The target is the cell shape determination protein CcmA from Halalkalibacter, or possibly a single domain of it.

Target sequence: MNMISTNGQEEDMVIECDTLLTGTFNGNLTVLPGAKLCLDALLHGDLYLKKNSIVTIQSTIVGNIYNEGARVELMGLVEGEMIEV

The site spans strands and loops and mixes nonpolar, polar and acidic side chains with accessible backbone. The binder is an antibody Fv with a heavy chain (HC) and a light chain (LC).

Starting design: VH: DVQLQESGPSLVKPSQTLSLTCSVTGDTIKNSAYSWIRKFPGNRLEYMGYVNFDGRTFYNPSLKSRISITRDTSKNQYYLDLNSVTTEDTATYYCANNRLDYWGQGTLVTVSA VL: DIVLTQSPATLSVTPGNSVSLSCRASQSIEDGLHWYQQKSHESPRLLIKYVDRLESGIPSRFRGRGRGTRFRLSINSVETEDFGMYFCQQNRTAPLTFGGGTKLEIK

Structure prediction before any mutation:
Amino acid sequence: MNMISTNGQEEDMVIECDTLLTGTFNGNLTVLPGAKLCLDALLHGDLYLKKNSIVTIQSTIVGNIYNEGARVELMGLVEGEMIEV
Amino acid sequence: DVQLQESGPSLVKPSQTLSLTCSVTGDTIKNSAYSWIRKFPGNRLEYMGYVNFDGRTFYNPSLKSRISITRDTSKNQYYLDLNSVTTEDTATYYCANNRLDYWGQGTLVTVSA
Amino acid sequence: DIVLTQSPATLSVTPGNSVSLSCRASQSIEDGLHWYQQKSHESPRLLIKYVDRLESGIPSRFRGRGRGTRFRLSINSVETEDFGMYFCQQNRTAPLTFGGGTKLEIK
Repeated sequence: MNMISTNGQEEDMVIECDTLLTGTFNGNLTVLPGAKLCLDALLHGDLYLKKNSIVTIQSTIVGNIYNEGARVELMGLVEGEMIEV
Repeated sequence: DVQLQESGPSLVKPSQTLSLTCSVTGDTIKNSAYSWIRKFPGNRLEYMGYVNFDGRTFYNPSLKSRISITRDTSKNQYYLDLNSVTTEDTATYYCANNRLDYWGQGTLVTVSA
Repeated sequence: DIVLTQSPATLSVTPGNSVSLSCRASQSIEDGLHWYQQKSHESPRLLIKYVDRLESGIPSRFRGRGRGTRFRLSINSVETEDFGMYFCQQNRTAPLTFGGGTKLEIK
């Protein structure tokens, strides 16, 4: 399990393996097939979820979620929209 | 041009259920989350909870089993029920969108015998 | 729950002077801090999101700063329309919480 703590980096990131992300993230996140993301961070960006990924959202997503058939456990807030792709 | 408007009774007796409606125009509630917030005498604001775009809810633990937030997407309305009220529930109740940048004008609900 | 403590409770100012309002969080909320103004008989008005991002239509005399647990709202050259209540609010950790407010009044 990958554990990442961020403080506002301005780059997109690809989640390729099971990951806990905390803090604040400035950029878009993509979760690849088979990866699980525990997102306990403020996300200033969009979240892209590939088929057979899993995300648990515990804070606020400022942008949109683009979902290609992932399982989404929403415990926080999405300020944008959930969009099925 | 999103508009929210609260409606419901202004006076509720202790131990009864406080029931409010939020009517939304200029947007559809099926795609977004919508919230209830209240302001007590003395200017204290309390976030009560929301109903999500998929119908799931989050409730402030302080209100726990007393609160229910529901919606009717065909009427573009969502609702607050607060059970077993006391005089401490006297407040101005607001509905608001997910960003908390659009608020209704608020409705004062007094809980009194 | 995250407690937001605002100070001072009341701030008296002569129009034209500048003021600074404080908001302190009980634990880090990173940049998840927002500011609202509420005038008598009105709904809260969102001024600033995420510490320093002014909302559309908000005058540039409003500025926010901070991160973590300590935040400030500054108003340069206060105008008569600025008097009222100011609340901070956090969305980093559920449940969303508000500060107790600062009343800005004419001196």

Numbering runs sequentially along each chain rather than following an antibody scheme, and residues without an HC or LC label belong to the target. All structures and effects on binding described here are computed, not measured.

At the start, the HC loops lie along the target stretch from L74 to M82. The LC reaches G23, T24, D40, L42, H44, S59, T60 and V62, and both chains meet at E79. Each trial is built on and compared with the reference, meaning the best design so far.

What happens when HC F53N and LC N91F are made together?

The pair is expected to hurt greatly, and the starting design remains the reference. There, HC F53 in CDR-H2 rests against L74 and M82, while LC N91 in CDR-L3 hydrogen-bonds to E79 and, through its backbone, to T60. The variant cannot be placed reliably on the target, so its contacts are unknown. Losing either the nonpolar ring or the polar amide could matter, and this trial cannot separate them.

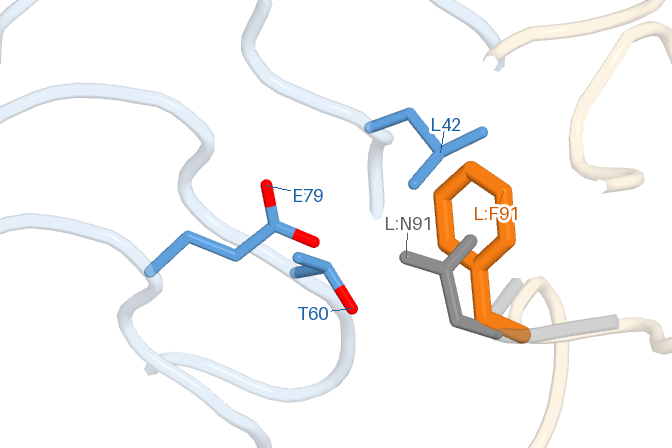
LC N91F near target L42, T60 and E79, with the variant overlaid on the earlier design's pose, the old side chain in gray, the new in orange and target residues in blue. In every panel, a dashed line is a polar contact in that particular model; the text counts only contacts that most of the models share.

How does HC N31R, in CDR-H1, affect the design?

It is expected to help, and the variant becomes the reference. The asparagine only grazes E81. The longer, positively charged arginine lies against that glutamate and forms a salt bridge with it, while its backbone hydrogen-bonds to the backbone of M82. Either charge pairing or backbone pairing could supply the gain.

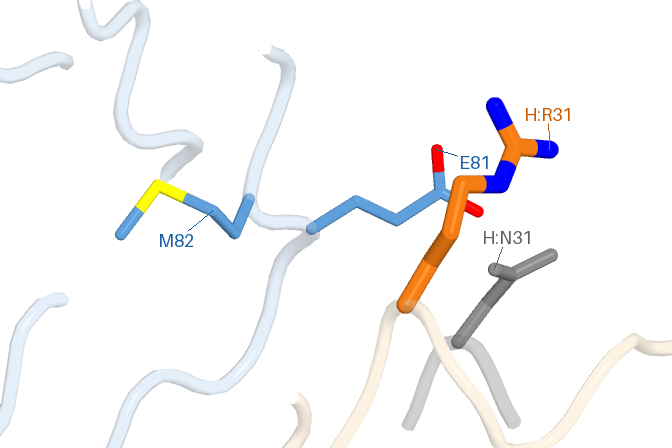
HC N31R beside target E81 and M82.

What does LC D31E do by lengthening an acidic side chain in CDR-L1?

This change is expected to hurt and is dropped. The aspartate hydrogen-bonds to H44. Glutamate keeps that bond, adds one to T24 and leans on T24 and L42. Nearby, however, LC E30 loses its bond to T24, LC R53 loses its bond to H44, and LC Y50 no longer packs against E79. The disturbance to these neighbors probably outweighs the local gains.

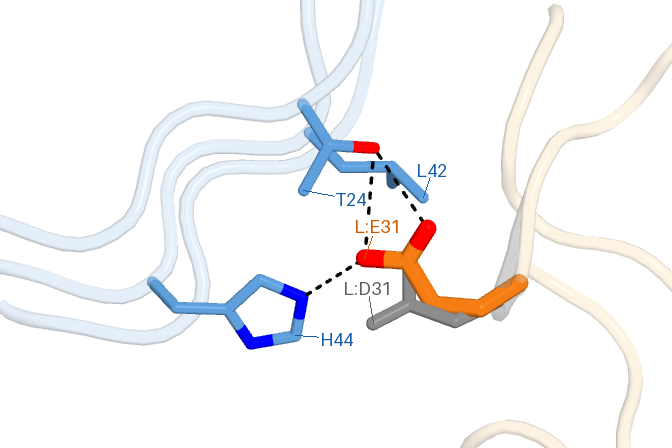
LC D31E with target T24, L42 and H44.

What comes of adding a positive charge to CDR-H1 with HC S32K?

Little difference is expected, so the reference stands. Serine just brushes G80 and E81, whereas lysine settles against E81 in a salt bridge. Since HC R31 already pairs with that glutamate, another positive partner may have little to add.

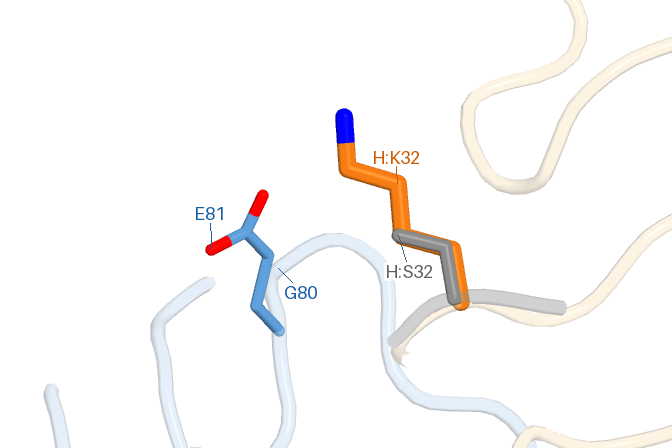
HC S32K next to target G80 and E81.

How does the design respond to LC A94L in CDR-L3?

The leucine is expected to help and is carried forward. Alanine makes only glancing contact with M75, while the larger side chain reaches G76. Glycine has no side chain to cover its backbone, so leucine plausibly fills space there and buries surface that alanine leaves open.

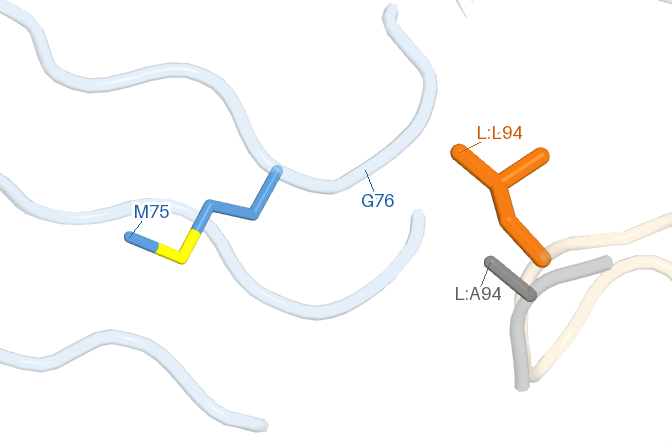
LC A94L alongside target M75 and G76.

What is the effect of LC T93V, one position earlier in that loop?

It is expected to make no real difference and is not kept. Valine replaces threonine's hydroxyl with a methyl group, but neither residue holds a lasting contact with the target, which fits the outcome. Elsewhere, HC D27 comes close to the similarly charged E81 without an evident net cost.

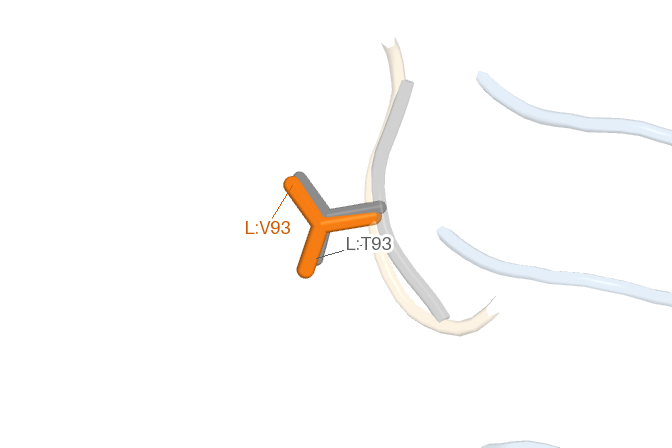
LC T93V, with no target residue near enough to be drawn.

What follows when HC Y50Q exchanges a ring for an amide in CDR-H2?

Predicted binding stays about level, and the reference keeps its tyrosine. That residue hydrogen-bonds to the backbone of G76 and sits against L77. Glutamine preserves the bond but gives up the nonpolar contact, suggesting that the ring's contact with L77 is dispensable here.

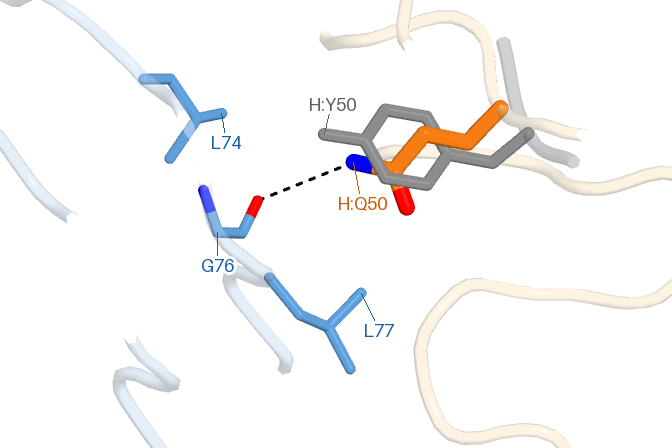
HC Y50Q with target L74, G76 and L77.

How do the aromatic exchanges HC Y50W and HC F53Y fare together?

They are expected to neither help nor hurt, and neither is retained. Tryptophan trades the G76 bond and L77 contact for a place against L74, while HC Y53 meets M82 as the phenylalanine does. HC R31 regains its backbone bond to M82, which comes and goes between models, and HC D27 approaches E81. This surface seems to accept more than one arrangement of rings.

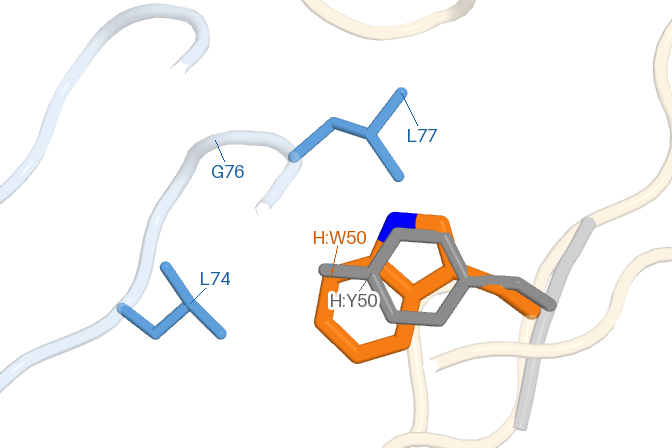
HC Y50W beside target L74, G76 and L77.

What does HC A33Q do in CDR-H1?

Glutamine is expected to help, and it joins HC N31R and LC A94L in the reference. Alanine has no consistent contact. Glutamine extends along L77 and hydrogen-bonds to the backbone of G76 and V78, a likely source of the gain, since an amide can both donate to and accept from a main chain. In addition, HC F53 meets L74, HC R31 pairs with the M82 backbone, and HC D27 lies near E81.

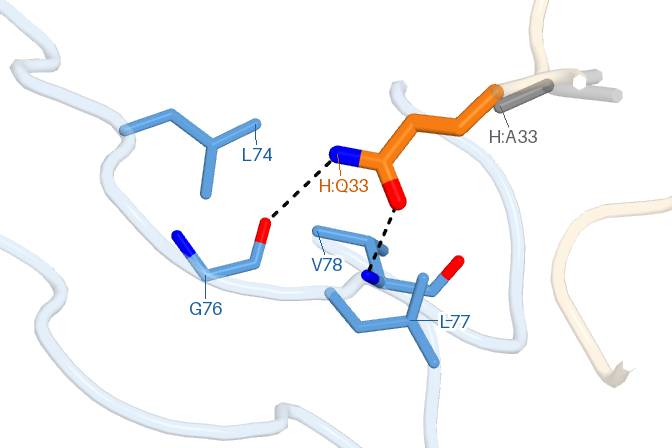
HC A33Q among target L74, G76, L77 and V78.

What happens when LC N91F is made on its own?

It is expected to hurt severely and is discarded. Phenylalanine keeps the backbone bond to T60 and presses against L42 and T60, but it cannot replace asparagine's hydrogen bond to E79. The salt bridge from LC K49 to E79 also disappears, as do the HC N98 bond to the V78 backbone and the packing of LC R92 against S59, although HC F53 gains contact with V78. A bulky nonpolar ring appears to disrupt the polar network around E79, which may also contribute to the first trial's result.

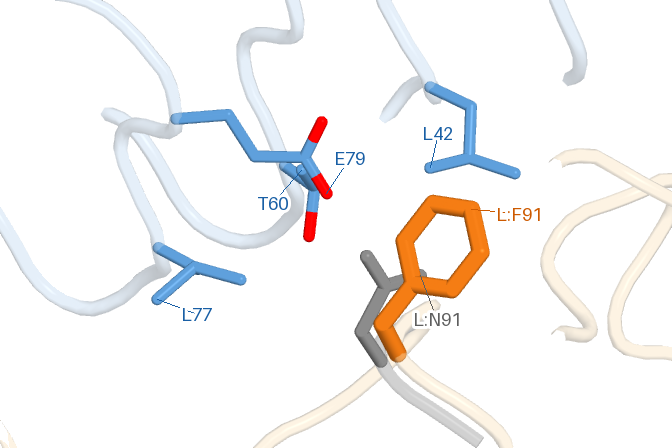
LC N91F with target L42, T60, L77 and E79.

How does an aromatic residue fare in CDR-L1, as LC D31Y?

The tyrosine is expected to hurt a great deal, so aspartate stays. The hydrogen bond to H44 is lost, and the ring merely skims T24 and L42. Framework residue LC R67 also loses its bond to T24, while HC F53 picks up contact with V78. The ring seems to remove useful polar interactions without finding a snug place of its own.

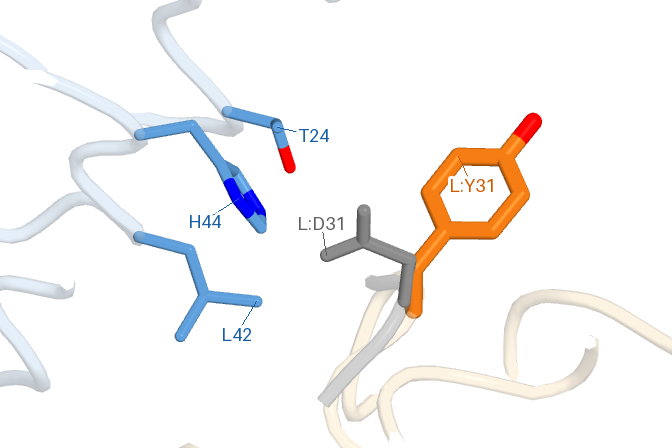
LC D31Y near target T24, L42 and H44.

What results from shortening the neighboring acid with LC E30D?

Shortening it is expected to hurt, and the reference is unchanged. Glutamate lies against G23 and hydrogen-bonds to T24, whereas aspartate hardly reaches G23, T24 or L42. Because the charge is the same, reach is the likely explanation.

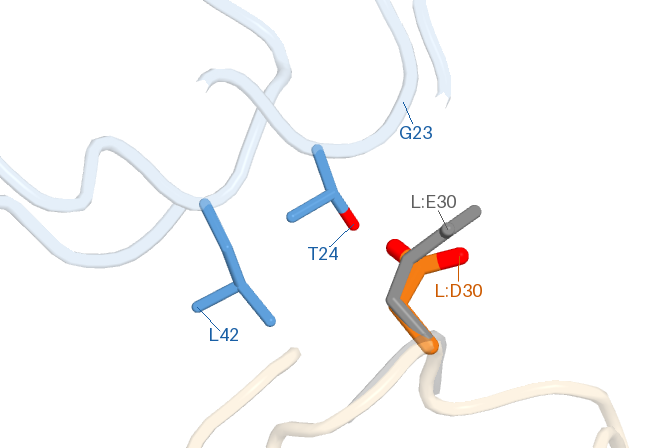
LC E30D beside target G23, T24 and L42.

What do HC N52L in CDR-H2 and HC N98P in CDR-H3 do in combination?

Together they are expected to help, and both enter the reference. HC N52 scarcely meets L74, while leucine nestles against L74 and M82, a good chemical match. HC N98 lies against E79 and bonds to the backbone of V78, E79 and G80; proline gives up those bonds and only brushes V78 and E79.

Around them, HC S32 gains a bond to the G80 backbone and LC L94 reaches L77. HC R31 loses its packing and salt bridge with E81, but HC D27 also leaves that like charge. Added nonpolar contact, a stiffer loop or reduced repulsion could each contribute, and neither change can be credited alone.

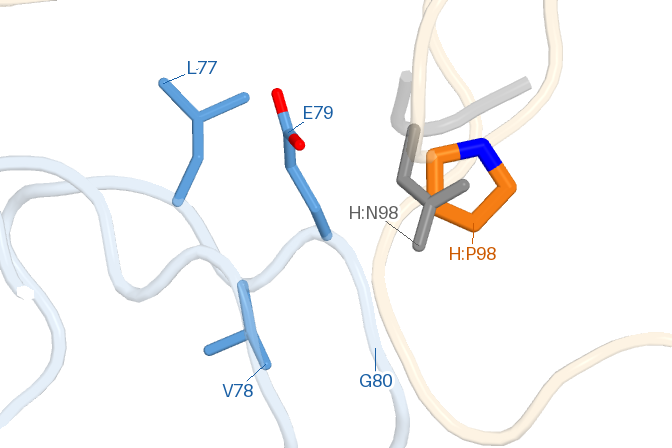
HC N98P with target L77, V78, E79 and G80.

How does LC D31E behave in this reference?

Here it is expected to leave binding much as it is, and it is not adopted. Glutamate again keeps the H44 bond and adds one to T24, now resting against T24, L42 and H44. LC E30 again loses its bond to T24, but LC Y50 and LC R53 lose nothing. Their preserved contacts may explain why the earlier penalty is absent.

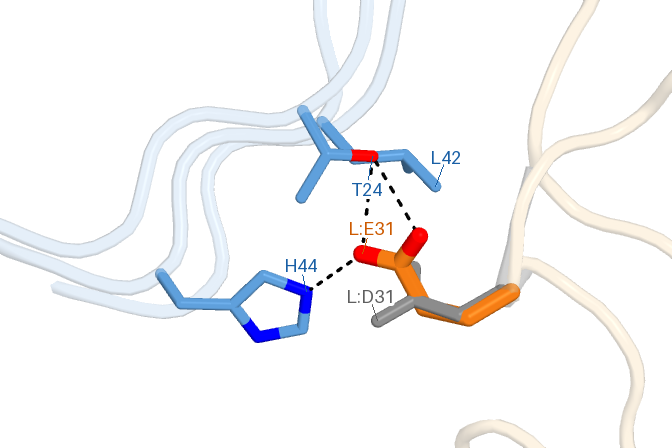
LC D31E next to target T24, L42 and H44.

What happens when a tyrosine in each chain is replaced, with HC Y50F and LC Y50L?

The combination is expected to hurt badly, and both tyrosines stay. HC F50 touches L74 and L77 but lacks the hydroxyl that bonds to G76. In CDR-L2, LC Y50 lies across H44, V62 and E79 and hydrogen-bonds to E79, whereas leucine retains only H44. New contact between HC P98 and E79 does not compensate. The tolerance seen earlier at HC position 50 points toward the LC change, though no trial isolates it.

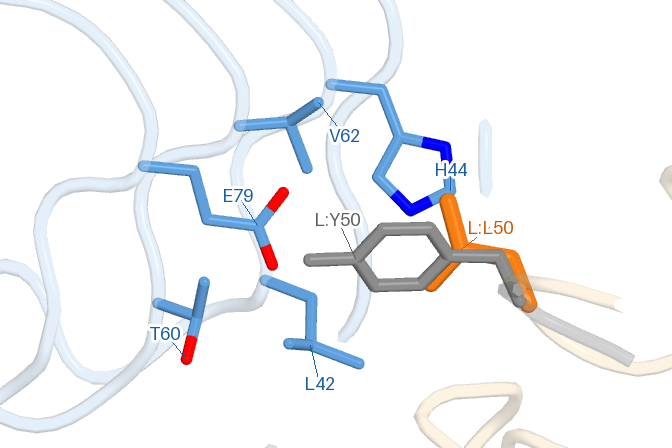
LC Y50L among target L42, H44, T60, V62 and E79.

What is the effect of HC Q33R in CDR-H1?

Arginine is expected to hurt substantially, so glutamine remains. Both residues rest against L77 and bond to the V78 backbone, and the only contact lost is the packing of LC N91 against T60. The contacts do not explain so large an effect, although the extra bulk and charge may be hard to accommodate.

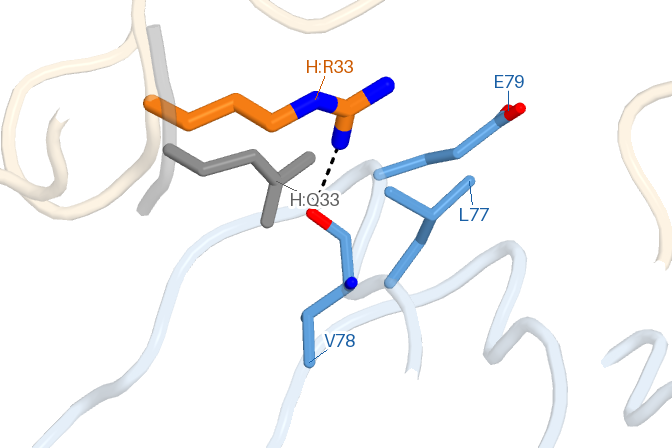
HC Q33R beside target L77, V78 and E79.

The best design overall carries HC N31R, HC A33Q, HC N52L, HC N98P and LC A94L. It is predicted to bind far better than the starting design, and its interface is modelled with confidence.

Final design: VH: DVQLQESGPSLVKPSQTLSLTCSVTGDTIKRSQYSWIRKFPGNRLEYMGYVLFDGRTFYNPSLKSRISITRDTSKNQYYLDLNSVTTEDTATYYCANPRLDYWGQGTLVTVSA VL: DIVLTQSPATLSVTPGNSVSLSCRASQSIEDGLHWYQQKSHESPRLLIKYVDRLESGIPSRFRGRGRGTRFRLSINSVETEDFGMYFCQQNRTLPLTFGGGTKLEIK

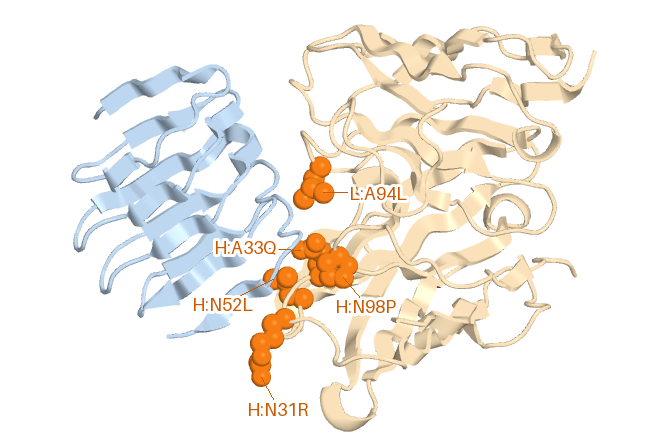
The whole final complex, with the target in pale blue, the binder in pale orange and side chains that differ from the start as orange spheres.

For this target, the predictions favor a binder that surrounds E79 with polar partners: a positive charge at LC K49, a hydroxyl-bearing ring at LC Y50 and a small amide at LC N91. Near T24 and H44, they favor the reach of glutamate at LC position 30 and an acid at LC position 31, with aspartate the safer choice. LC R53, LC R67 and LC R92 add bonds to H44, T24 and D40 respectively, although no trial changes them.

Along L74 to M82, the predictions favor backbone hydrogen bonds combined with nonpolar contact. That means neutral glutamine at HC position 33, leucine at LC position 94, and HC L52 together with HC P98. Arginine is favored at HC position 31, though its backbone bond to M82 is what remains in the final model. HC Y50 and LC T93 appear more tolerant of substitution.

The predictions argue against phenylalanine at LC position 91, tyrosine at LC position 31, a shorter acid at LC position 30, arginine at HC position 33, and the pairing of HC Y50F with LC Y50L. They show no benefit from a further positive charge beside E81, and they suggest weighing each new contact against what its neighbors lose.